The binder, an antibody Fv, covers a patch of helices, strands and loops on a Puccinia protein containing a tRNA-splicing endonuclease subunit Sen15 domain. The patch mixes hydrophobic and charged side chains. All structures and binding changes here are computed predictions, not measurements.

Target sequence: MSEETNERTLREAADEVPAQAASLLHAFSDLTAAQGWKHVKVQTFPTGRPSPSRLAILRGTPSPSGGERIVYPMSLHQPTNFQTLSEIFPAIGLGPGSKVLLAIVSSDSSIVYYELSEGIVSPKEVPE

Starting design: VH: QVQLQQPGAELVKPGASVKLSCKASGYTLTYFPIHWVKQRPGHGLEWIGEINPYRGRINYNEKIQKKATLTADKSSSTAFMQLSSLTSEDSAVYYCARIEQVSYEPVWGAGTTVTVSS VL: DILLTQSPAILSVSPGERVSFSCRASQSKVIEVHWYQQRTNGSPRLLIKYNDQLESGIPSRFSGSGSGTDFTLSINSVESEDIANYYCQQGNYYPFTFGSGTKLEIK

Predicted starting complex, target first:
């Protein structure tokens, strides 16, 4: 992807998902410029809800030997657009055992990353 | 192997209803949306809708109006689509599928051929 | 709705030729297309996901490219088993949509 293509797509995604716009832009810059991730691209998905109707994620490769990782940018100081974080997985089509990095962006643009695993479902509902 | 099992054919009369099944095997039908896709003879693919059994969310293609009703039964790992008020334009192959997955391979059923005949 | 227009409707090529399938989106939105192959009497089979990612088990002669509103599927050396209909599809915006399809024929 050219740098101009990535910038346009990033700007378009920020416009389409205003609740994540700031966190998306900051997380993209941090992953590419500070963390050195490769092939970082933005994707947007429908949530199946009227509000928020869309969400955005980032995908990229943190190391040459590592696999692709999925990042969900969110603001620490703004209301979440999902009622629970567990709804991220079905919205983007991730299955049990998948992991998502939460990029939690504070008002000073600092970012803390947490790993979220699919495990919010009750043990009785987990596949045997 | 992961499979979505569909009956092969349904012959129905105009004005009737039919309920199509889509049974998942090789995984649990609780985490992924099941999509339904229509294909009339000699035509392309048309998305009908999806049902996500995780929280029971359903999204329909509103252009197909209220022709279809999607349900799922988690205990039997089966998704269903009921088609009502059938006309000849409803004669088609109907696929169920797991599509657009970030981490899992797509799975398509073999399709059910619905023939609406007087 | 995002309309996906595929052209041409029919491609006729000789074995070993390179062929390209075109898919154009009606709106400039953040979309990624997936490419499906459907042989006669068969179910759709995913070839390329997210514009350019080859699905596991698909021969490397298949590739995808594009962004924005213009997307391409390519076969760098067509084989007889590639006779099929090819569809692009987007799942970024409801309703999900498929392209009109392109039929590949071998001369």
């Amino acid at each position: 992807m050219s740098e101009e293509t990535n910038e346009r797509t990033l700007r378009e995604a920020a416009d389409e998902v205003p609740a994540q716009a700031a966190s998306l832009l900051h997380a993209f810059s941090d992953l590419t410029a500070a963390q050195g991730w490769k092939h970082v691209k933005v994707q947007t998905f429908p949530t199946g809800r009227p509000s928020p109707s869309r969400l955005a994620i980032l995908r990229g490769t943190p190391s040459p030997s590592g696999g692709e990782r999925i990042v969900y940018p969110m603001s620490l100081h703004q209301p979440t657009n999902f009622q629970t974080l567990s709804e991220i997985f079905p919205a983007i089509g991730l299955g049990p055992g998948s992991k998502v990095l939460l990029a939690i962006v504070s008002s000073d643009s600092s970012i803390v990353y947490y790993e979220l695993s699919e495990g919010i479902v009750s043990p009785k509902e987990v596949p045997e | 192997q992961v499979q979505l099992q569909q009956p092969g054919a349904e012959l129905v009369k105009p004005g009737a209803s039919v309920k199509l099944s889509c049974k998942a095997s090789g995984y649990t039908l609780t985490y992924f949306p099941i999509h339904w896709v229509k294909q009339r003879p000699g035509h392309g693919l048309e998305w009908i809708g999806e049902i996500n059994p995780y929280r029971g969310r359903i999204n329909y293609n509103e252009k197909i109006q209220k022709k279809a009703t999607l349900t799922a039964d988690k205990s039997s790992s089966t998704a269903f689509m009921q088609l009502s008020s059938l006309t000849s334009e409803d004669s088609a192959v109907y696929y169920c599928a797991r599509i657009e997955q970030v981490s899992y391979e797509p799975v398509w059923g073999a399709g059910t051929t619905v023939t609406v005949s007087s | 709705d995002i309309l996906l227009t595929q052209s041409p409707a029919i491609l006729s090529v000789s074995p070993g030729e390179r062929v390209s399938f075109s898919c154009r989106a009606s709106q400039s939105k953040v979309i990624e297309v997936h490419w499906y192959q459907q042989r006669t009497n068969g179910s759709p089979r995913l070839l390329i996901k997210y514009n350019d990612q080859l699905e596991s088990g698909i021969p490397s002669r298949f590739s995808g490219s594009g962004s924005g509103t213009d997307f391409t599927l390519s076969i760098n050396s067509v084989e007889s088993e590639d006779i099929a209909n090819y569809y692009c599809q987007q799942g970024n915006y409801y309703p999900f949509t498929f392209g009109s399809g392109t039929k590949l024929e071998i001369k």

Numbering is sequential along each chain. Binder residues are marked heavy or light, and all others belong to the target. Each variant is compared with the parent, the best design so far.

## Variant 1

Binding is evaluated for heavy tyrosine 104 to phenylalanine with light tyrosine 93 to asparagine, which together are predicted to hurt it. In the parent, heavy Tyr104 lies against Gly95 and Pro96, while light Tyr93 hydrogen-bonds to Glu16 and contacts Arg54. The variant cannot be placed reliably, and neither edit can be singled out.

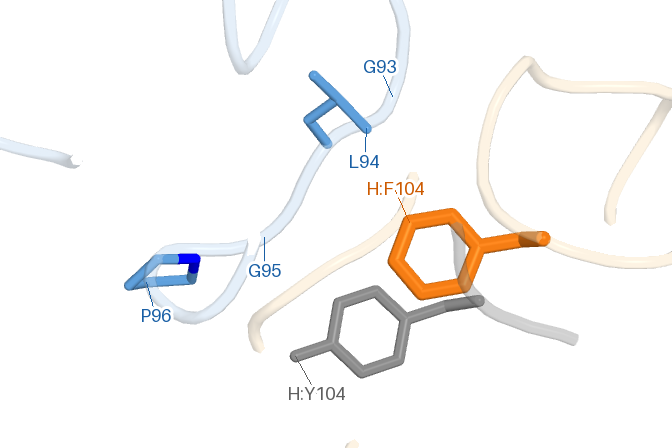
Heavy tyrosine 104 to phenylalanine near Gly95 and Pro96, with the old side chain gray, the new one orange and target residues blue. Each close-up shows one of several predicted models, with close polar atoms joined by dashes; the text goes by what most predictions agree on, which may be fewer bonds.

## Variant 2

With light lysine 29 changed to glutamate, predicted affinity falls sharply. The lysine only grazes Glu12 and Glu16, and the variant has no dependable binding mode. A negative charge beside these two acids probably turns attraction into repulsion.

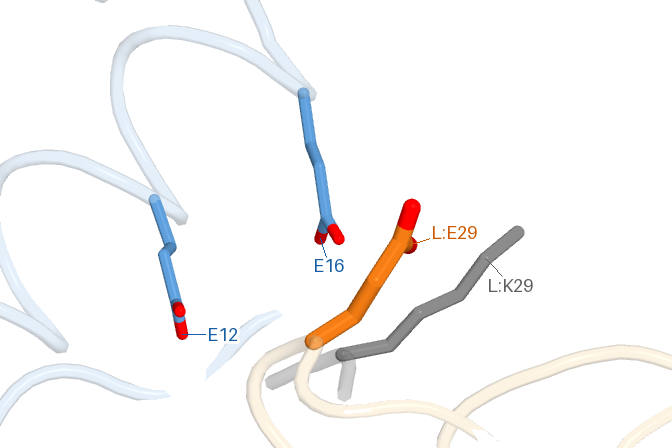
Light lysine 29 to glutamate, overlaid on the parent pose near Glu12 and Glu16.

## Variant 3

Light tyrosine 94 to phenylalanine is computed to be highly favorable. Either ring rests on Pro46, so removing the hydroxyl may spare the cost of burying a polar group. Elsewhere, heavy Gln101 moves from Gly93 to Phe45, and the heavy Val102 backbone gains a hydrogen bond to Arg59. This variant becomes the parent.

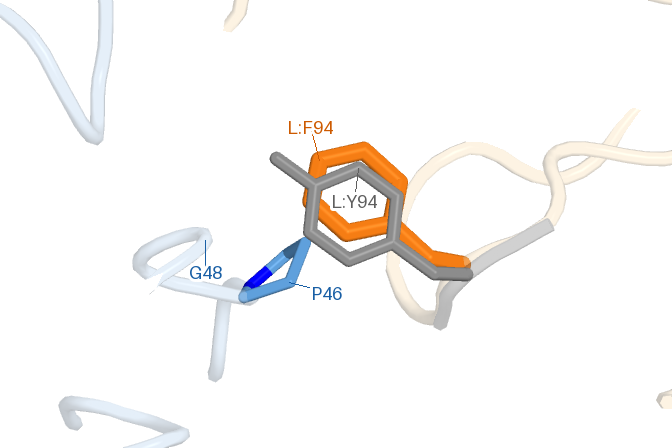
Light tyrosine 94 to phenylalanine near Pro46 and Gly48.

## Variant 4

In our screen, heavy valine 102 to tyrosine with light phenylalanine 94 to histidine is predicted to weaken binding greatly. The valine nestles among Ile57, Ile70, Ile92 and Leu94, where tyrosine may be too large, and histidine puts a polar ring where phenylalanine meets Pro46. No reliable structure emerges to test either explanation.

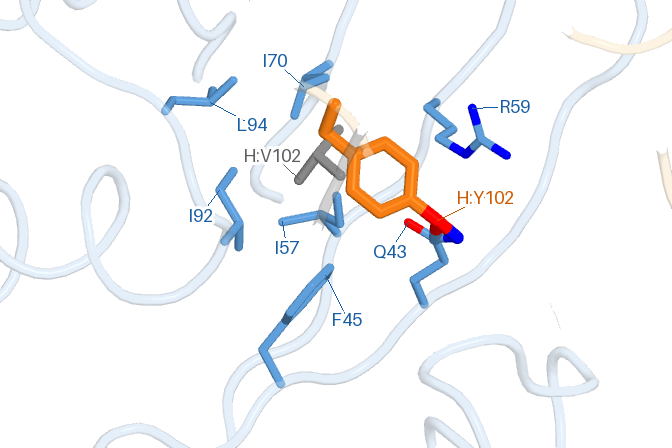
Heavy valine 102 to tyrosine among Ile57, Ile70, Ile92 and Leu94.

## Variant 5

We evaluate heavy asparagine 52 to isoleucine, heavy glutamine 101 to lysine and light tyrosine 93 to histidine, which together help predicted binding. Heavy Ile52 turns a marginal contact with Pro90 into nonpolar packing. Heavy Lys101 keeps Phe45, adds Ile92 and hydrogen-bonds to the Ala91 backbone. Light His93 trades a hydrogen bond to Glu16 for one to Arg54. All three carry forward, their individual contributions unresolved.

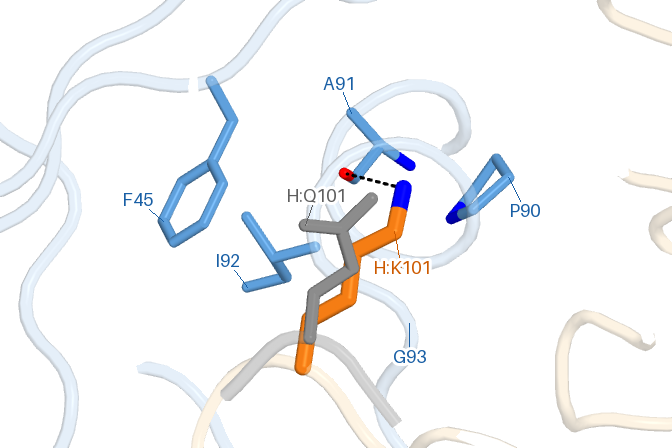
Heavy glutamine 101 to lysine near Phe45, Ala91 and Ile92.

## Variant 6

The binder is modified by heavy threonine 28 to leucine, light lysine 29 to tyrosine, light tyrosine 50 to phenylalanine and light phenylalanine 94 to asparagine, and modelled affinity drops steeply. Light Asn94 still meets Pro46 but offers less nonpolar surface, and light Tyr29 brings no positive charge to Glu12 and Glu16. Light position 50 stays peripheral, while heavy Leu28 leaves Glu125. The loss may have several sources.

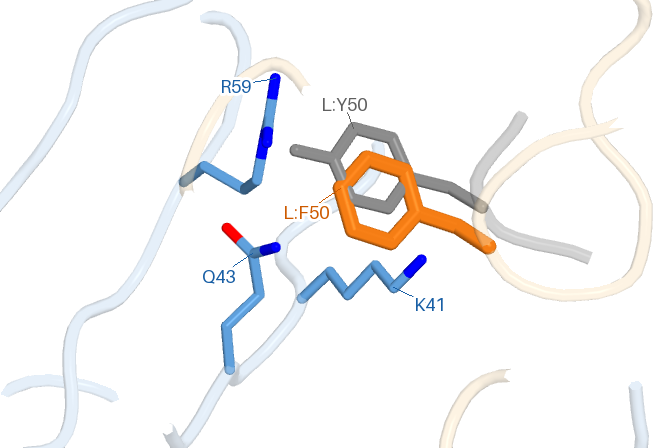
Light tyrosine 50 to phenylalanine near Lys41, Gln43 and Arg59.

## Variant 7

Heavy valine 102 to proline is predicted to be strongly unfavorable. Besides filling its hydrophobic site, the valine hydrogen-bonds to Arg59 through its backbone. Proline changes the side-chain shape, removes the amide hydrogen and constrains the loop, which could explain why no convincing complex is found.

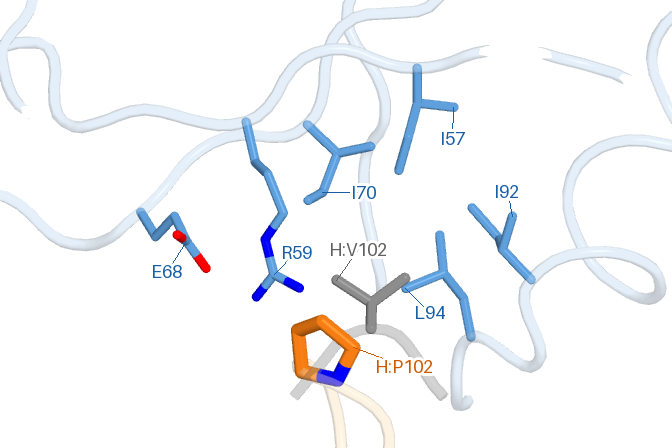
Heavy valine 102 to proline, overlaid on the parent pose near Arg59, Ile70 and Ile92.

## Variant 8

Screened together, heavy threonine 28 to alanine, heavy arginine 57 to leucine and light glutamate 32 to asparagine leave predicted binding about unchanged. Heavy Ala28 loses Glu125. Heavy Leu57 gives up a salt bridge to Glu87 but removes a like charge beside Arg49. Light Asn32 loses the bonds to Lys41 and Gln43, while light Asp52 picks up Lys41. These changes may offset one another, and the parent stays.

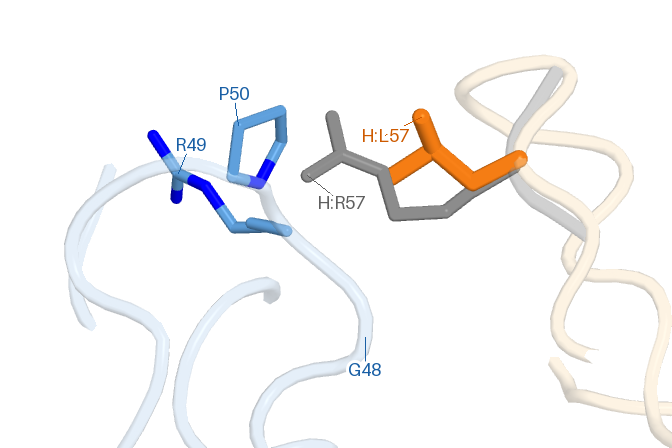
Heavy arginine 57 to leucine near Gly48 and Arg49, with the parent overlaid on the new pose.

## Variant 9

Binding is evaluated for heavy arginine 57 to leucine with light tyrosine 50 to isoleucine, a pair predicted to help it. The leucine again contacts Arg49 without repulsion, at the cost of the Glu87 bridge. Light Ile50, like the tyrosine, only skims the target, and heavy Tyr31 gains Pro90 and Glu118. The contacts do not show which edit matters, and both are kept.

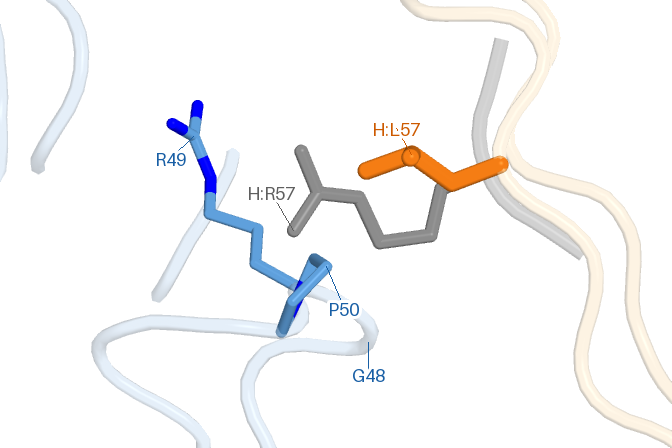
Heavy arginine 57 to leucine near Arg49 and Pro50, with the parent overlaid on the new pose.

## Variant 10

The heavy chain takes tyrosine 31 to asparagine, leucine 57 to arginine, isoleucine 58 to threonine and glutamate 100 to isoleucine, and predicted affinity rises. Heavy Asn31 exchanges Pro90 and Glu118 for a backbone hydrogen bond with Gly95. Heavy Arg57 regains Glu87 and bonds to the Thr47 backbone, despite nearby Arg49. Heavy Ile100 reaches Leu94, a better chemical match for isoleucine than for glutamate, while heavy position 58 still makes no lasting contact. The set is carried forward as a whole.

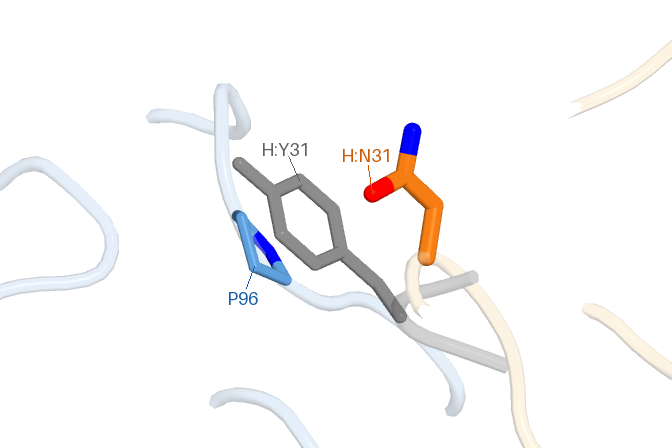
Heavy tyrosine 31 to asparagine near Pro96, with the parent overlaid on the new pose.

## Variant 11

Heavy phenylalanine 32 to histidine with light glutamate 32 to tyrosine is computed to be unfavorable. The histidine leaves Leu94 for Gly93, and the tyrosine replaces a hydrogen bond to Gln43 with one to the Val42 backbone. The binder shifts, separating heavy Asn31 from Gly95 and heavy Tyr54 from Pro90, which may outweigh the new contacts.

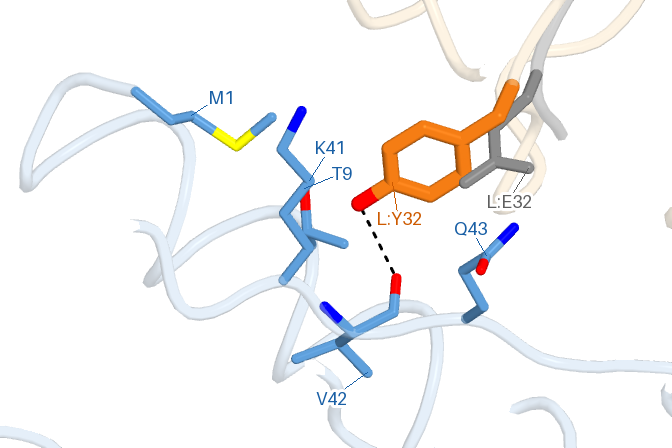
Light glutamate 32 to tyrosine near Lys41, Val42 and Gln43.

## Variant 12

In our screen, heavy proline 33 to leucine, heavy lysine 101 to tyrosine and light phenylalanine 94 to leucine are together predicted to weaken binding severely. The edits alter residues that contact Gly93, the Phe45 and Ile92 pair, and Pro46, respectively. With the variant's placement uncertain, the cause remains open.

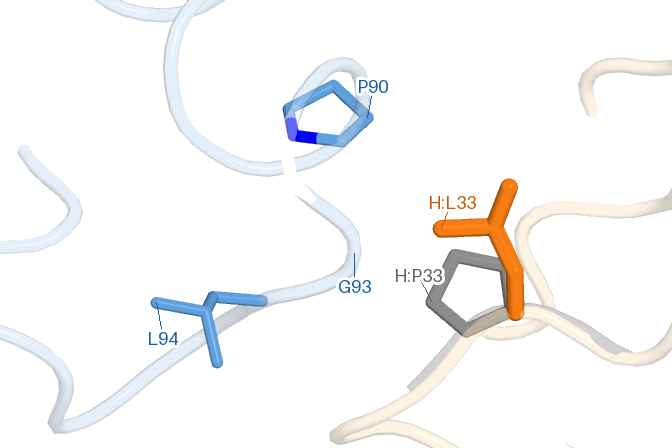
Heavy proline 33 to leucine, overlaid on the parent pose near Pro90, Gly93 and Leu94.

## Variant 13

We evaluate heavy phenylalanine 32 to leucine, heavy asparagine 59 to leucine, heavy valine 102 to proline and light asparagine 92 to leucine, which greatly hurt predicted binding. No trustworthy arrangement results. In this parent, the heavy Val102 backbone bonds to Gln43, Arg59 and Ile92, and light Asn92 bonds to Thr44 and Arg54. Given variant 7, the proline alone may suffice.

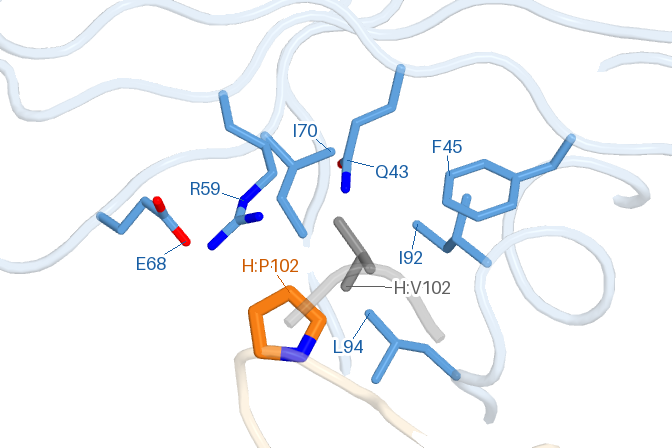
Heavy valine 102 to proline, overlaid on the parent pose near Gln43, Arg59 and Ile92.

## Variant 14

With heavy tyrosine 54 to methionine, heavy serine 103 to leucine and light histidine 93 to glutamine, modelled affinity falls a long way. The tyrosine spans Pro90, Gly95 and Pro96 and bonds to the Leu94 backbone, whereas methionine holds no steady contact. Light Gln93 loses the Arg54 hydrogen bond. The binder moves, and a new contact between heavy Leu103 and Ile70 apparently cannot compensate.

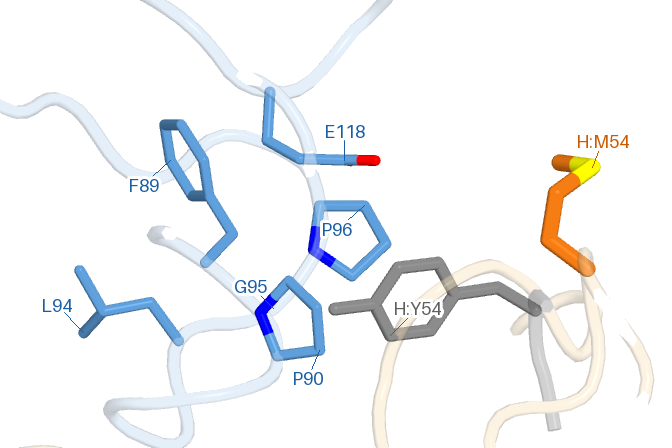
Heavy tyrosine 54 to methionine near Pro90, Leu94, Gly95 and Pro96.

## Variant 15

Heavy phenylalanine 32 to arginine, heavy isoleucine 100 to histidine and light isoleucine 50 to threonine have little net predicted effect. Both heavy edits surrender packing against Leu94, but the arginine bonds to its backbone, contacts Phe89 and forms a salt bridge with Glu118. Light position 50 remains peripheral. The repositioned binder seems to trade contacts evenly, and the parent is retained.

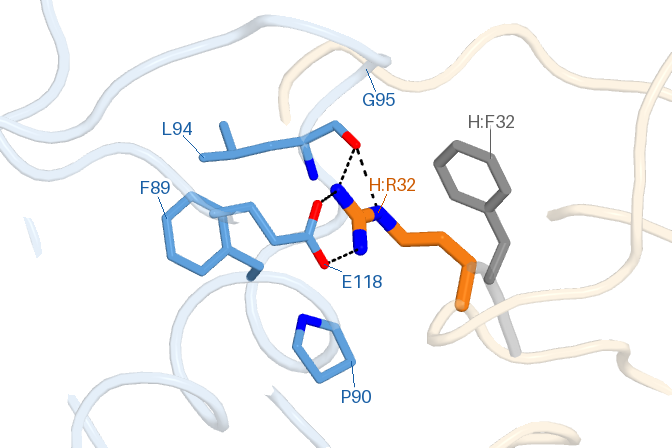
Heavy phenylalanine 32 to arginine near Phe89, Leu94 and Glu118, with the parent overlaid on the new pose.

## Variant 16

In our screen, light glutamate 32 to leucine is predicted to weaken binding. Leucine contacts Lys41 and Gln43 but cannot hydrogen-bond to them, and heavy Lys101 and Val102 lose their backbone bonds to Ile92. Since asparagine is tolerated in variant 8 without the Gln43 bond, the problem may be hydrophobic bulk on a polar surface.

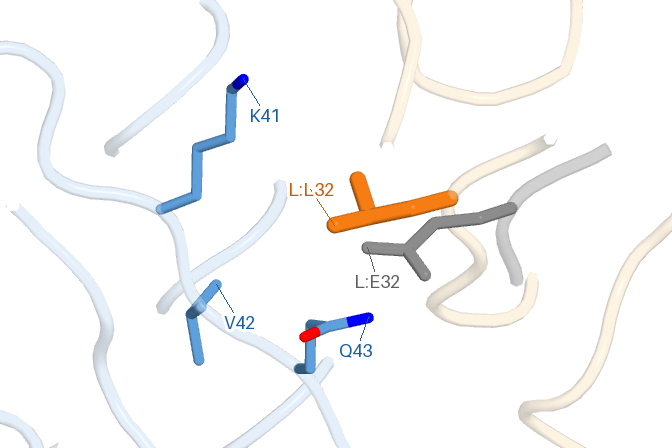
Light glutamate 32 to leucine near Lys41, Val42 and Gln43.

## Variant 17

Binding is evaluated for heavy arginine 57 to threonine, heavy isoleucine 99 to histidine, heavy lysine 101 to isoleucine and light histidine 93 to methionine, which are predicted to hurt it badly. The edits remove side chains that bond to Glu87, Ala91 and Arg54, while heavy Ile99 only brushes Gly93. The variant's position is unresolved, as is each edit's share of the loss.

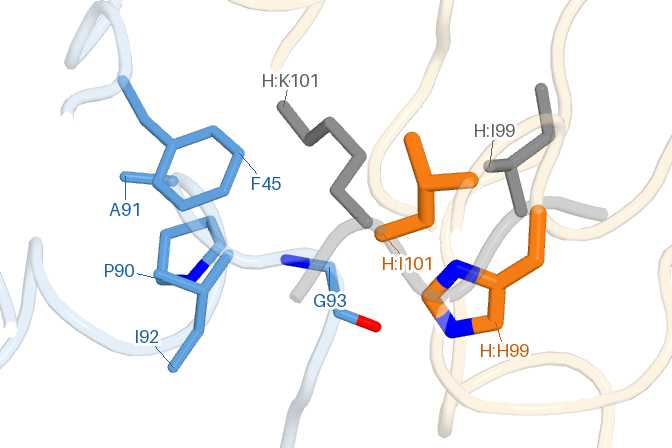
Heavy lysine 101 to isoleucine and heavy isoleucine 99 to histidine, overlaid on the parent pose near Phe45, Ile92 and Gly93.

## The design and its target

Variant 10 is the best overall, with a confidently modelled interface and far better predicted binding than the start. It carries heavy Asn31, Ile52, Thr58, Ile100 and Lys101 and light Ile50, His93 and Phe94.

Final design: VH: QVQLQQPGAELVKPGASVKLSCKASGYTLTNFPIHWVKQRPGHGLEWIGEIIPYRGRTNYNEKIQKKATLTADKSSSTAFMQLSSLTSEDSAVYYCARIIKVSYEPVWGAGTTVTVSS VL: DILLTQSPAILSVSPGERVSFSCRASQSKVIEVHWYQQRTNGSPRLLIKINDQLESGIPSRFSGSGSGTDFTLSINSVESEDIANYYCQQGNHFPFTFGSGTKLEIK

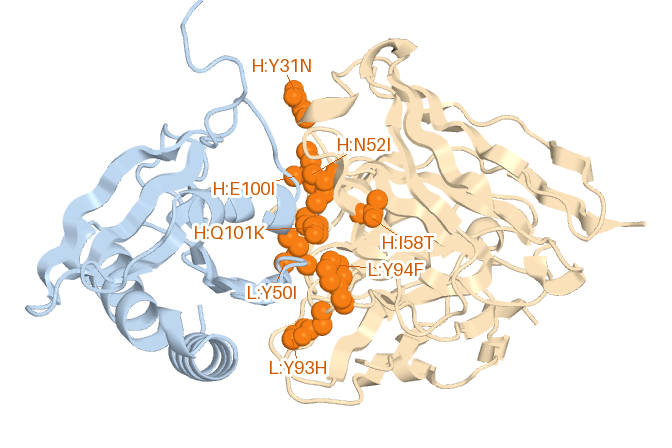
The final complex, with the target pale blue, the binder pale orange and side chains that differ from the start as orange spheres.

The predictions favor a hydrophobic center with polar edges. Single edits give the clearest guidance: phenylalanine over tyrosine at light 94 against Pro46, valine over proline at heavy 102 beside Ile70, Ile92 and Leu94, lysine over glutamate at light 29 near Glu12 and Glu16, and glutamate over leucine at light 32 beside Gln43.

Combined edits more tentatively favor lysine at heavy 101 to reach Phe45 and the Ala91 backbone, nonpolar heavy 52 and 100 against Pro90 and Leu94, tyrosine at heavy 54 across Pro90 and Pro96, and histidine at light 93 facing Arg54. Heavy 57 accommodates arginine or leucine. The features to avoid are proline at heavy 102, negative charge at light 29, hydrophobic bulk at light 32 and, probably, polar groups at light 94.